The target is a DUF4157 domain-containing protein from Actinomycetes.

Target sequence: MDDVRPIGGGRLTAPQQLRRLGNWANLSTPVGLLIARIGRADVQRGPRGLVLADGYRLGFPIAGAFTVGNVVITARSWPDLLATSPNLLRHEERHSWQYLACLGLPFFGLYAAAMGWSWLRTGDLARANVFERAAGLADGGYL

Starting binder sequence: NKKEYKKLKKEYYKKKIKMFMSFLKDLLKIIKSYFKFVFDFYKNDSSPKNKLKALYEFVKKLLKKIQKLMKKFNKYNKKLQKLKKIIKRLEKE

All structures and effects on binding here are computed rather than measured, and reflect how a predictive model judges each interface.

## Variant 1: I31T and K60L

The I31T/K60L variant is built from the starting binder and is predicted to bind more strongly. On the binder's second helix, K60 only grazes target I38, whereas L60 packs against it, and binder L63 gains contact with target F60. On the first helix, T31 loses most of the contact I31 made with target G109. Placing leucine instead of a charged lysine beside a nonpolar residue plausibly helps, although the two effects cannot be separated. Both mutations enter the parent sequence, the best design so far, on which each new variant is built.

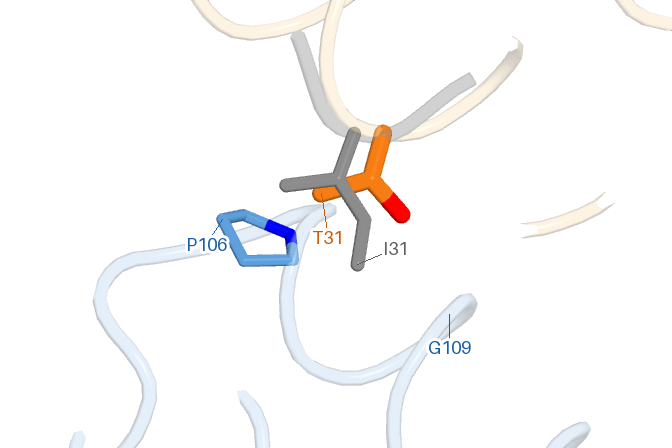
I31T is shown near target P106 and G109, with the old side chain gray, the new one orange and target residues blue. Dashes in these pictures mark polar contacts in a single prediction; the description keeps to bonds found in a majority of the models.

## Variant 2: Y56I and F73Y

For Y56I with F73Y, we expect binding on par with that of the parent sequence. Both lie on the second helix. The shorter I56 keeps target L34 but loses target I38, and Y73 gives up the contact F73 made with target W119. Binder V59 and Q67 also lose contacts. These losses appear tolerable, but the parent sequence is kept.

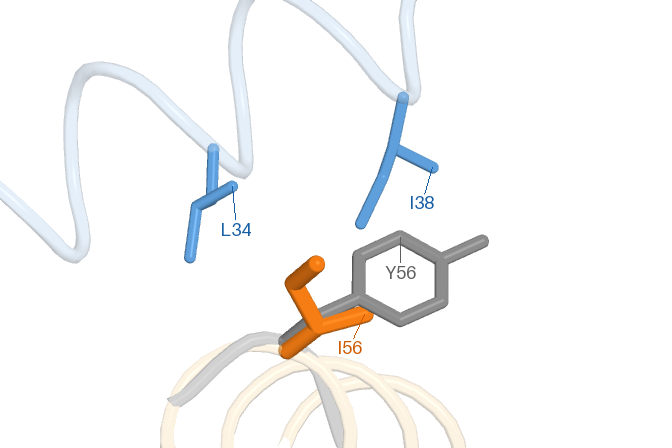
Y56I is shown with target L34 and I38.

## Variant 3: F41L and L63N

Placed in the parent sequence, F41L and L63N shift predicted binding sharply for the worse. The binder can no longer be placed reliably on the target, so the new contacts are unknown. In the parent sequence, F41 rests against target L27, and L63 sits among target I35, I38 and F60. Such nonpolar surroundings offer an asparagine amide few hydrogen-bonding partners, which may explain the loss.

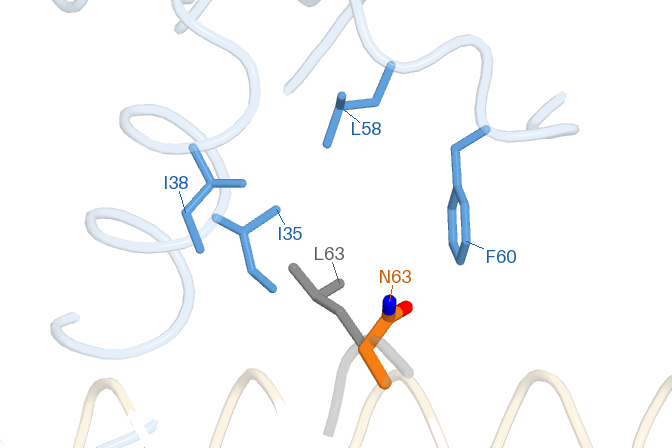
L63N is shown with target I35, I38, L58 and F60.

## Variant 4: T31N and L63D

The binder with T31N and L63D is predicted to be a far weaker hit than the parent sequence, again with no dependable bound structure. T31 makes only glancing contact with target G109, whereas L63 occupies a hydrophobic patch where burying a charged aspartate would be costly. Two different polar replacements now point to a need for a nonpolar residue at binder position 63, though neither is tested alone.

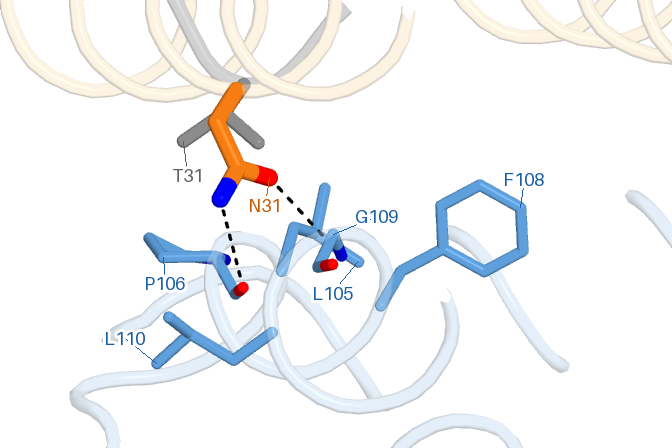
T31N is shown with target L105, P106, F108, G109 and L110.

## Variant 5: Y34M and L55Y

Predicted affinity following Y34M and L55Y is much lower, and the binding arrangement becomes uncertain. On the first helix, Y34 lies against target L105 and P106 and hydrogen-bonds to the backbone of target N26, L103 and L105. Methionine has no hydroxyl for such bonds. On the second helix, L55 meets target L34, where a bulky tyrosine may not fit. Either mutation could be responsible.

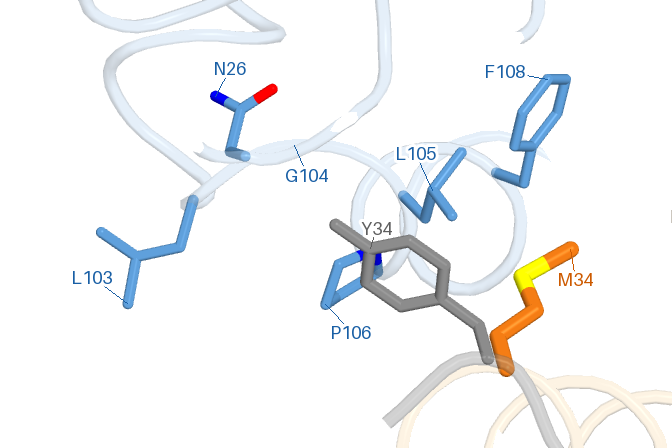
Y34M is shown with target N26, L103, G104, L105, P106 and F108.

## Variant 6: F20M and L27Y

The F20M/L27Y variant is modelled as a weaker binder than the parent sequence. Both mutations are on the first helix. F20 covers target G116, W117 and L120, but M20 loses W117. Binder L27 touches target A112, and Y27 extends to F108 and G109 as well, while binder Q67 loses target F60. The added contacts bring no net gain, perhaps because tyrosine crowds the closely approaching helices or because the ring at position 20 matters more.

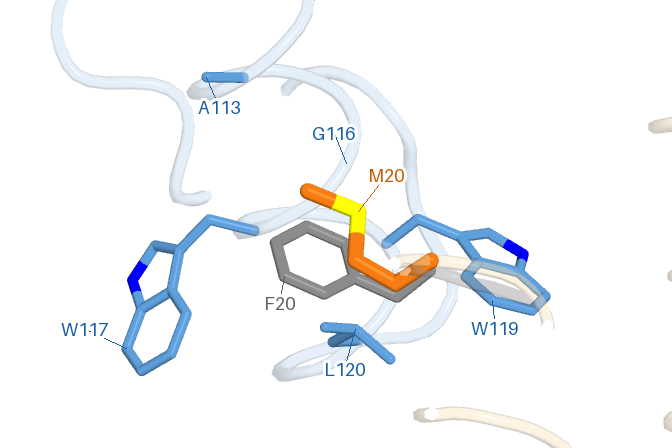
F20M is shown with target A113, G116, W117, W119 and L120.

## Variant 7: F20Y and F41L

With F20Y and F41L, we expect weaker binding than with the parent sequence. Y20 preserves the contacts of F20 and adds a hydrogen bond to the backbone of target A113. Farther along the first helix, L41 scarcely reaches target L27, a loop residue that F41 contacts well. Losing that packing may outweigh the new bond, or the hydroxyl may cost more to bury than its bond repays.

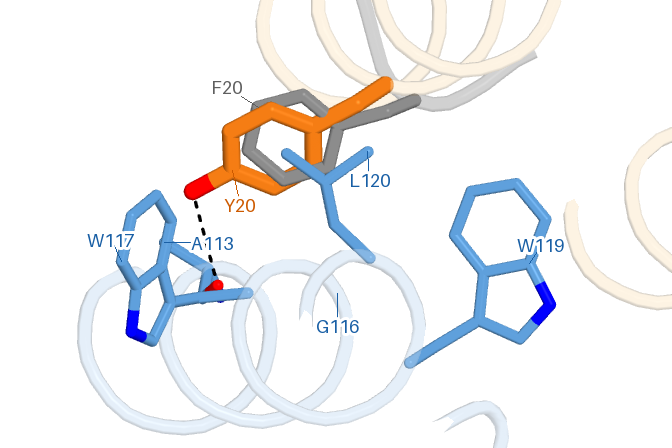
F20Y is shown with target A113, G116, W117, W119 and L120.

## Variant 8: L27V and I66A

Introducing L27V and I66A shifts predicted binding favorably. Both side chains shrink, yet binder V27 adds target G109 to the A112 contact that leucine made. On the second helix, A66 keeps target F60 and releases F108. Binder M70 now packs against target M115 and binder N77 against W119, although binder L63 loses target F60. Smaller side chains may let the helices settle closer to the target. Both mutations join the parent sequence.

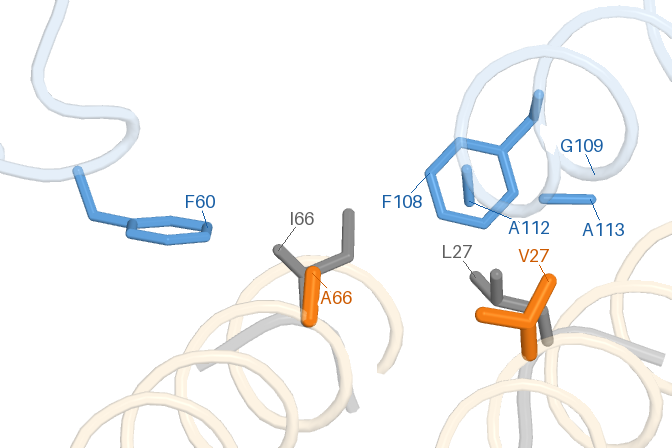
L27V and I66A are shown with target F60, F108, G109, A112 and A113.

## Variant 9: K16Y and L60W

The binder carrying K16Y and L60W is a much weaker predicted hit than the parent sequence. On the first helix, Y16 still meets target W119 and L120, but its backbone hydrogen-bond partner is G116, where that of K16 was L120. W60 contacts target I38, as L60 did. Binder F20, F23 and T31 gain contacts, but M19 loses target W119, and F20 loses W117 and L120. One or both large rings may push the first helix out of its preferred position.

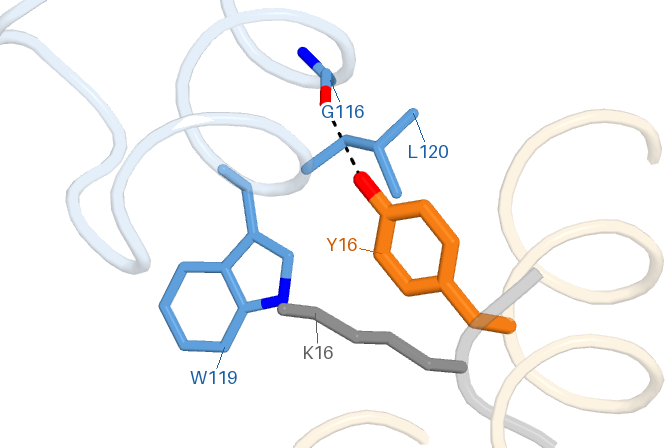
K16Y is shown with target G116, W119 and L120.

## Variant 10: F23P and Y42F

After F23P and Y42F, computed affinity falls steeply. F23 lies against target A112 and G116, whereas P23 makes no lasting contact. Proline also lacks a backbone NH and tends to distort a helix. F42 touches target A25 and L27 but cannot make the hydrogen bond from Y42 to the A25 backbone. Binder Y34, M70 and N77 lose contacts too, suggesting a widespread disturbance, plausibly from the proline.

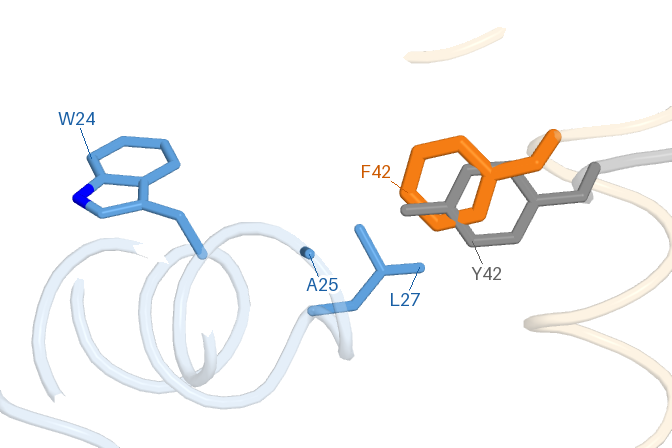
Y42F is shown with target W24, A25 and L27.

## Variant 11: F20I and V38L

Against the parent sequence, the F20I/V38L variant is the weaker binder in the prediction. I20 keeps target G116 and reaches W119 but loses W117 and L120. Also on the first helix, L38 keeps target L27 but loses the L105 contact that V38 made. Every replacement of F20 accompanies a decline, always alongside another mutation. A flat, nonpolar ring may best suit the surface left open by target G116.

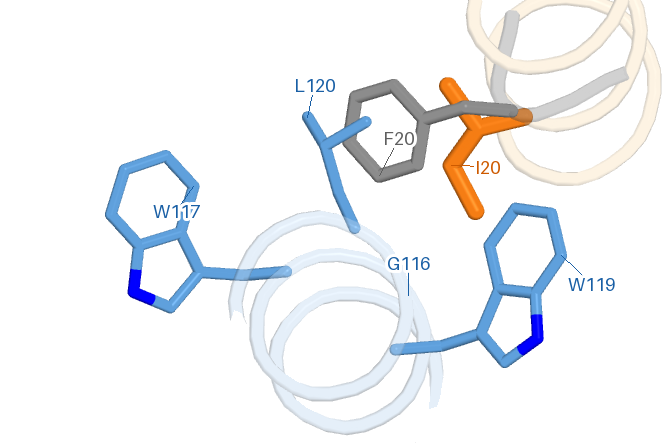
F20I is shown with target G116, W117, W119 and L120.

## Variant 12: K16L and Y56L

For K16L with Y56L, the expectation is weaker binding than that of the parent sequence. L16 retains target W119 and L120 but loses the hydrogen bond to the L120 backbone, while L56 touches target I38 as Y56 did. Binder F37 gains target L27, but F20 loses target L120 and F23 loses G116. Lysine may be useful because it combines a long nonpolar stem with a hydrogen-bonding tip.

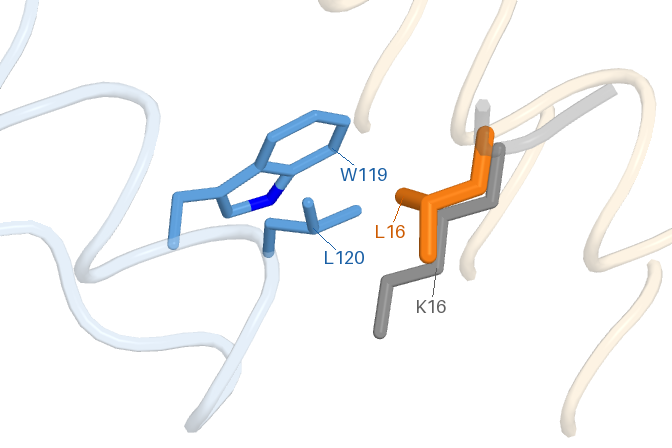
K16L is shown with target W119 and L120.

## Variant 13: F35W and F41Y

F35W and F41Y, both on the first helix, leave predicted binding about where it was. W35 reaches target P106, which F35 does not consistently touch in this parent sequence, and Y41 preserves the contact of F41 with target L27. The result is consistent with an aromatic ring being sufficient at position 41. The extra contact brings no evident benefit, and neither mutation is retained.

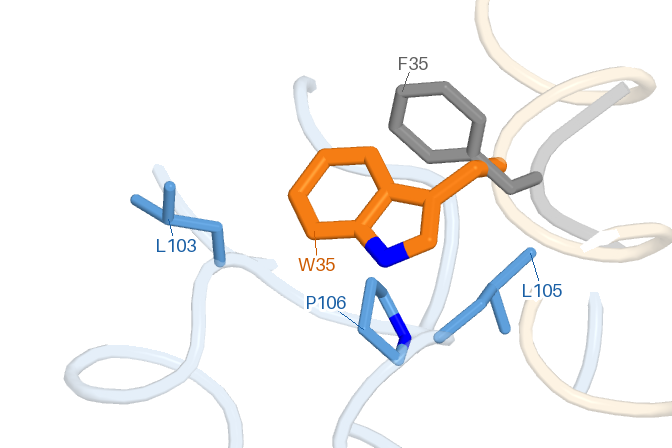
F35W is shown with target L103, L105 and P106.

## Variant 14: Y34I and N77R

The binder with Y34I and N77R is predicted to be a stronger hit than the parent sequence. Y34 no longer makes its earlier hydrogen bonds at this stage, and I34 preserves its packing against target L105 and F108. On the second helix, R77 gives up the hydrogen bond from N77 to target W119 but lies against both W119 and the loop residue L125. Binder V59 loses target I35. Arginine's reach and its ability to stack with tryptophan may help, as may a compact hydrophobic residue at position 34. Both mutations are carried forward.

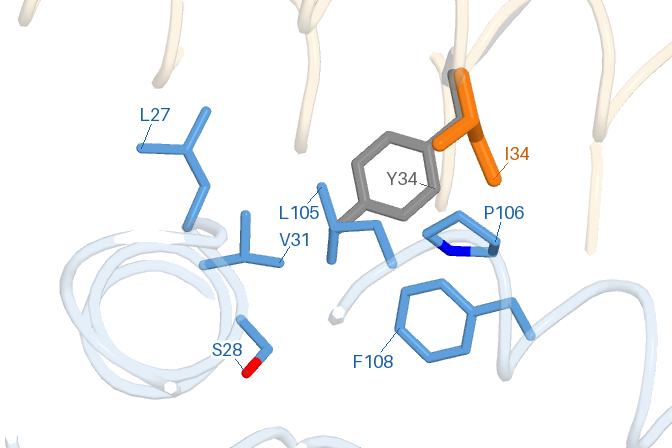
Y34I is shown with target L27, S28, V31, L105, P106 and F108.

## Variant 15: Y56V and Q67S

Predicted affinity with Y56V and Q67S is essentially unchanged. V56 keeps target L34 but loses I38, and S67 touches target F60 just as Q67 does. These two second-helix positions seem to tolerate shorter side chains. The parent sequence stays as it is.

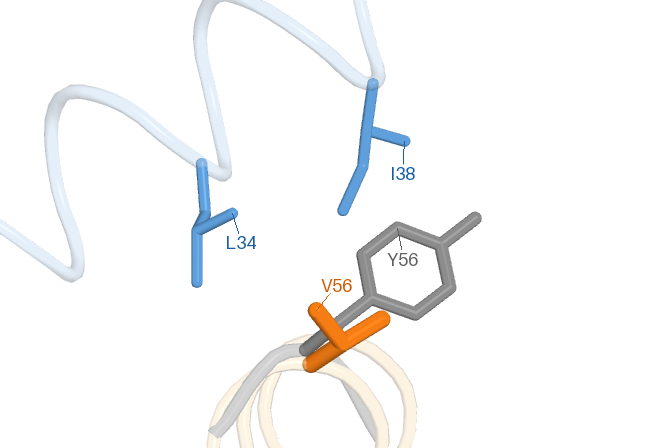
Y56V is shown with target L34 and I38.

## Variant 16: S46D and Y56V

The S46D/Y56V variant is predicted to bind about as well as the parent sequence. Position 46 lies in the loop between the binder's helices, where neither serine nor aspartate makes sustained target contact. V56 again keeps target L34 and loses I38, which binder V59 also releases. The tyrosine ring at position 56 appears dispensable, but neither mutation is adopted.

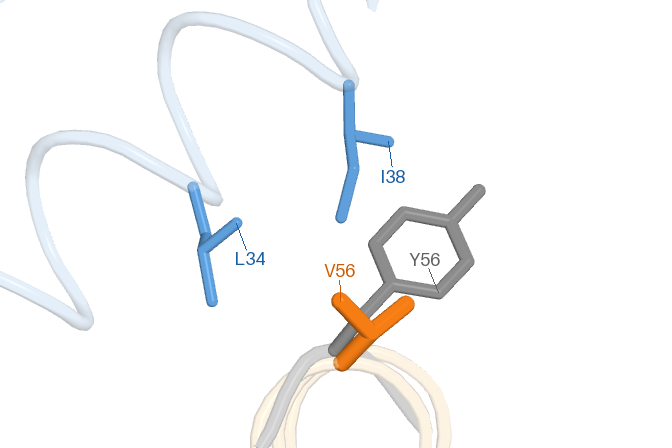
Y56V is shown beside target L34 and I38.

## What the target favors

The best design is variant 14, which carries L27V, I31T, Y34I, K60L, I66A and N77R. It has a confidently modelled interface and is predicted to bind far better than the starting binder.

Final binder sequence: NKKEYKKLKKEYYKKKIKMFMSFLKDVLKITKSIFKFVFDFYKNDSSPKNKLKALYEFVLKLLKKAQKLMKKFNKYRKKLQKLKKIIKRLEKE

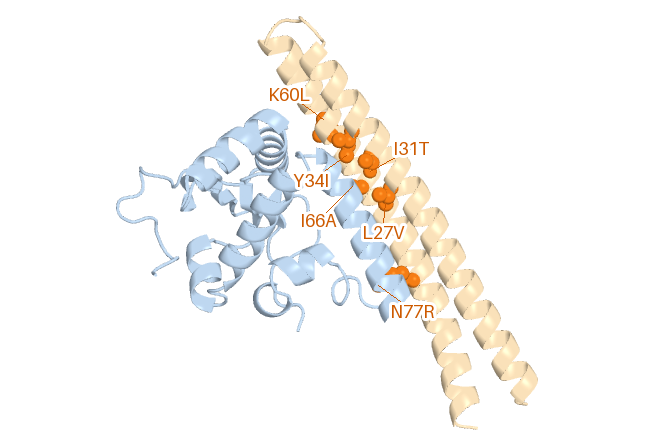
The final complex is shown with the target pale blue, the binder pale orange and side chains that differ from the start as orange spheres.

The predictions favor two helices presenting a largely nonpolar face to the target. Because the mutations come in pairs, individual preferences remain inferences.

Around target G116, W117, W119 and L120, the favored binder residues are phenylalanine at positions 20 and 23, lysine at 16 to bond with the backbone, and arginine at 77 to span target W119 and L125. Against target I35 and I38, the predictions favor leucine at binder position 63, supported by leucine at 60. Compact side chains suit binder position 27, opposite target G109 and A112, and position 66, beside target F60. Isoleucine at binder position 34 serves target L105 and F108. At target L27, the preference is for an aromatic ring at binder position 41 and a tyrosine at 42 that also bonds to the backbone of target A25. Binder positions 35, 46, 56 and 67 appear more permissive.

The predictions argue against polar or charged residues at binder position 63, proline within the first helix, and replacing F20 or K16. They also urge caution with large rings at binder positions 27, 55 and 60, since extra bulk or extra contact does not by itself improve the modelled fit.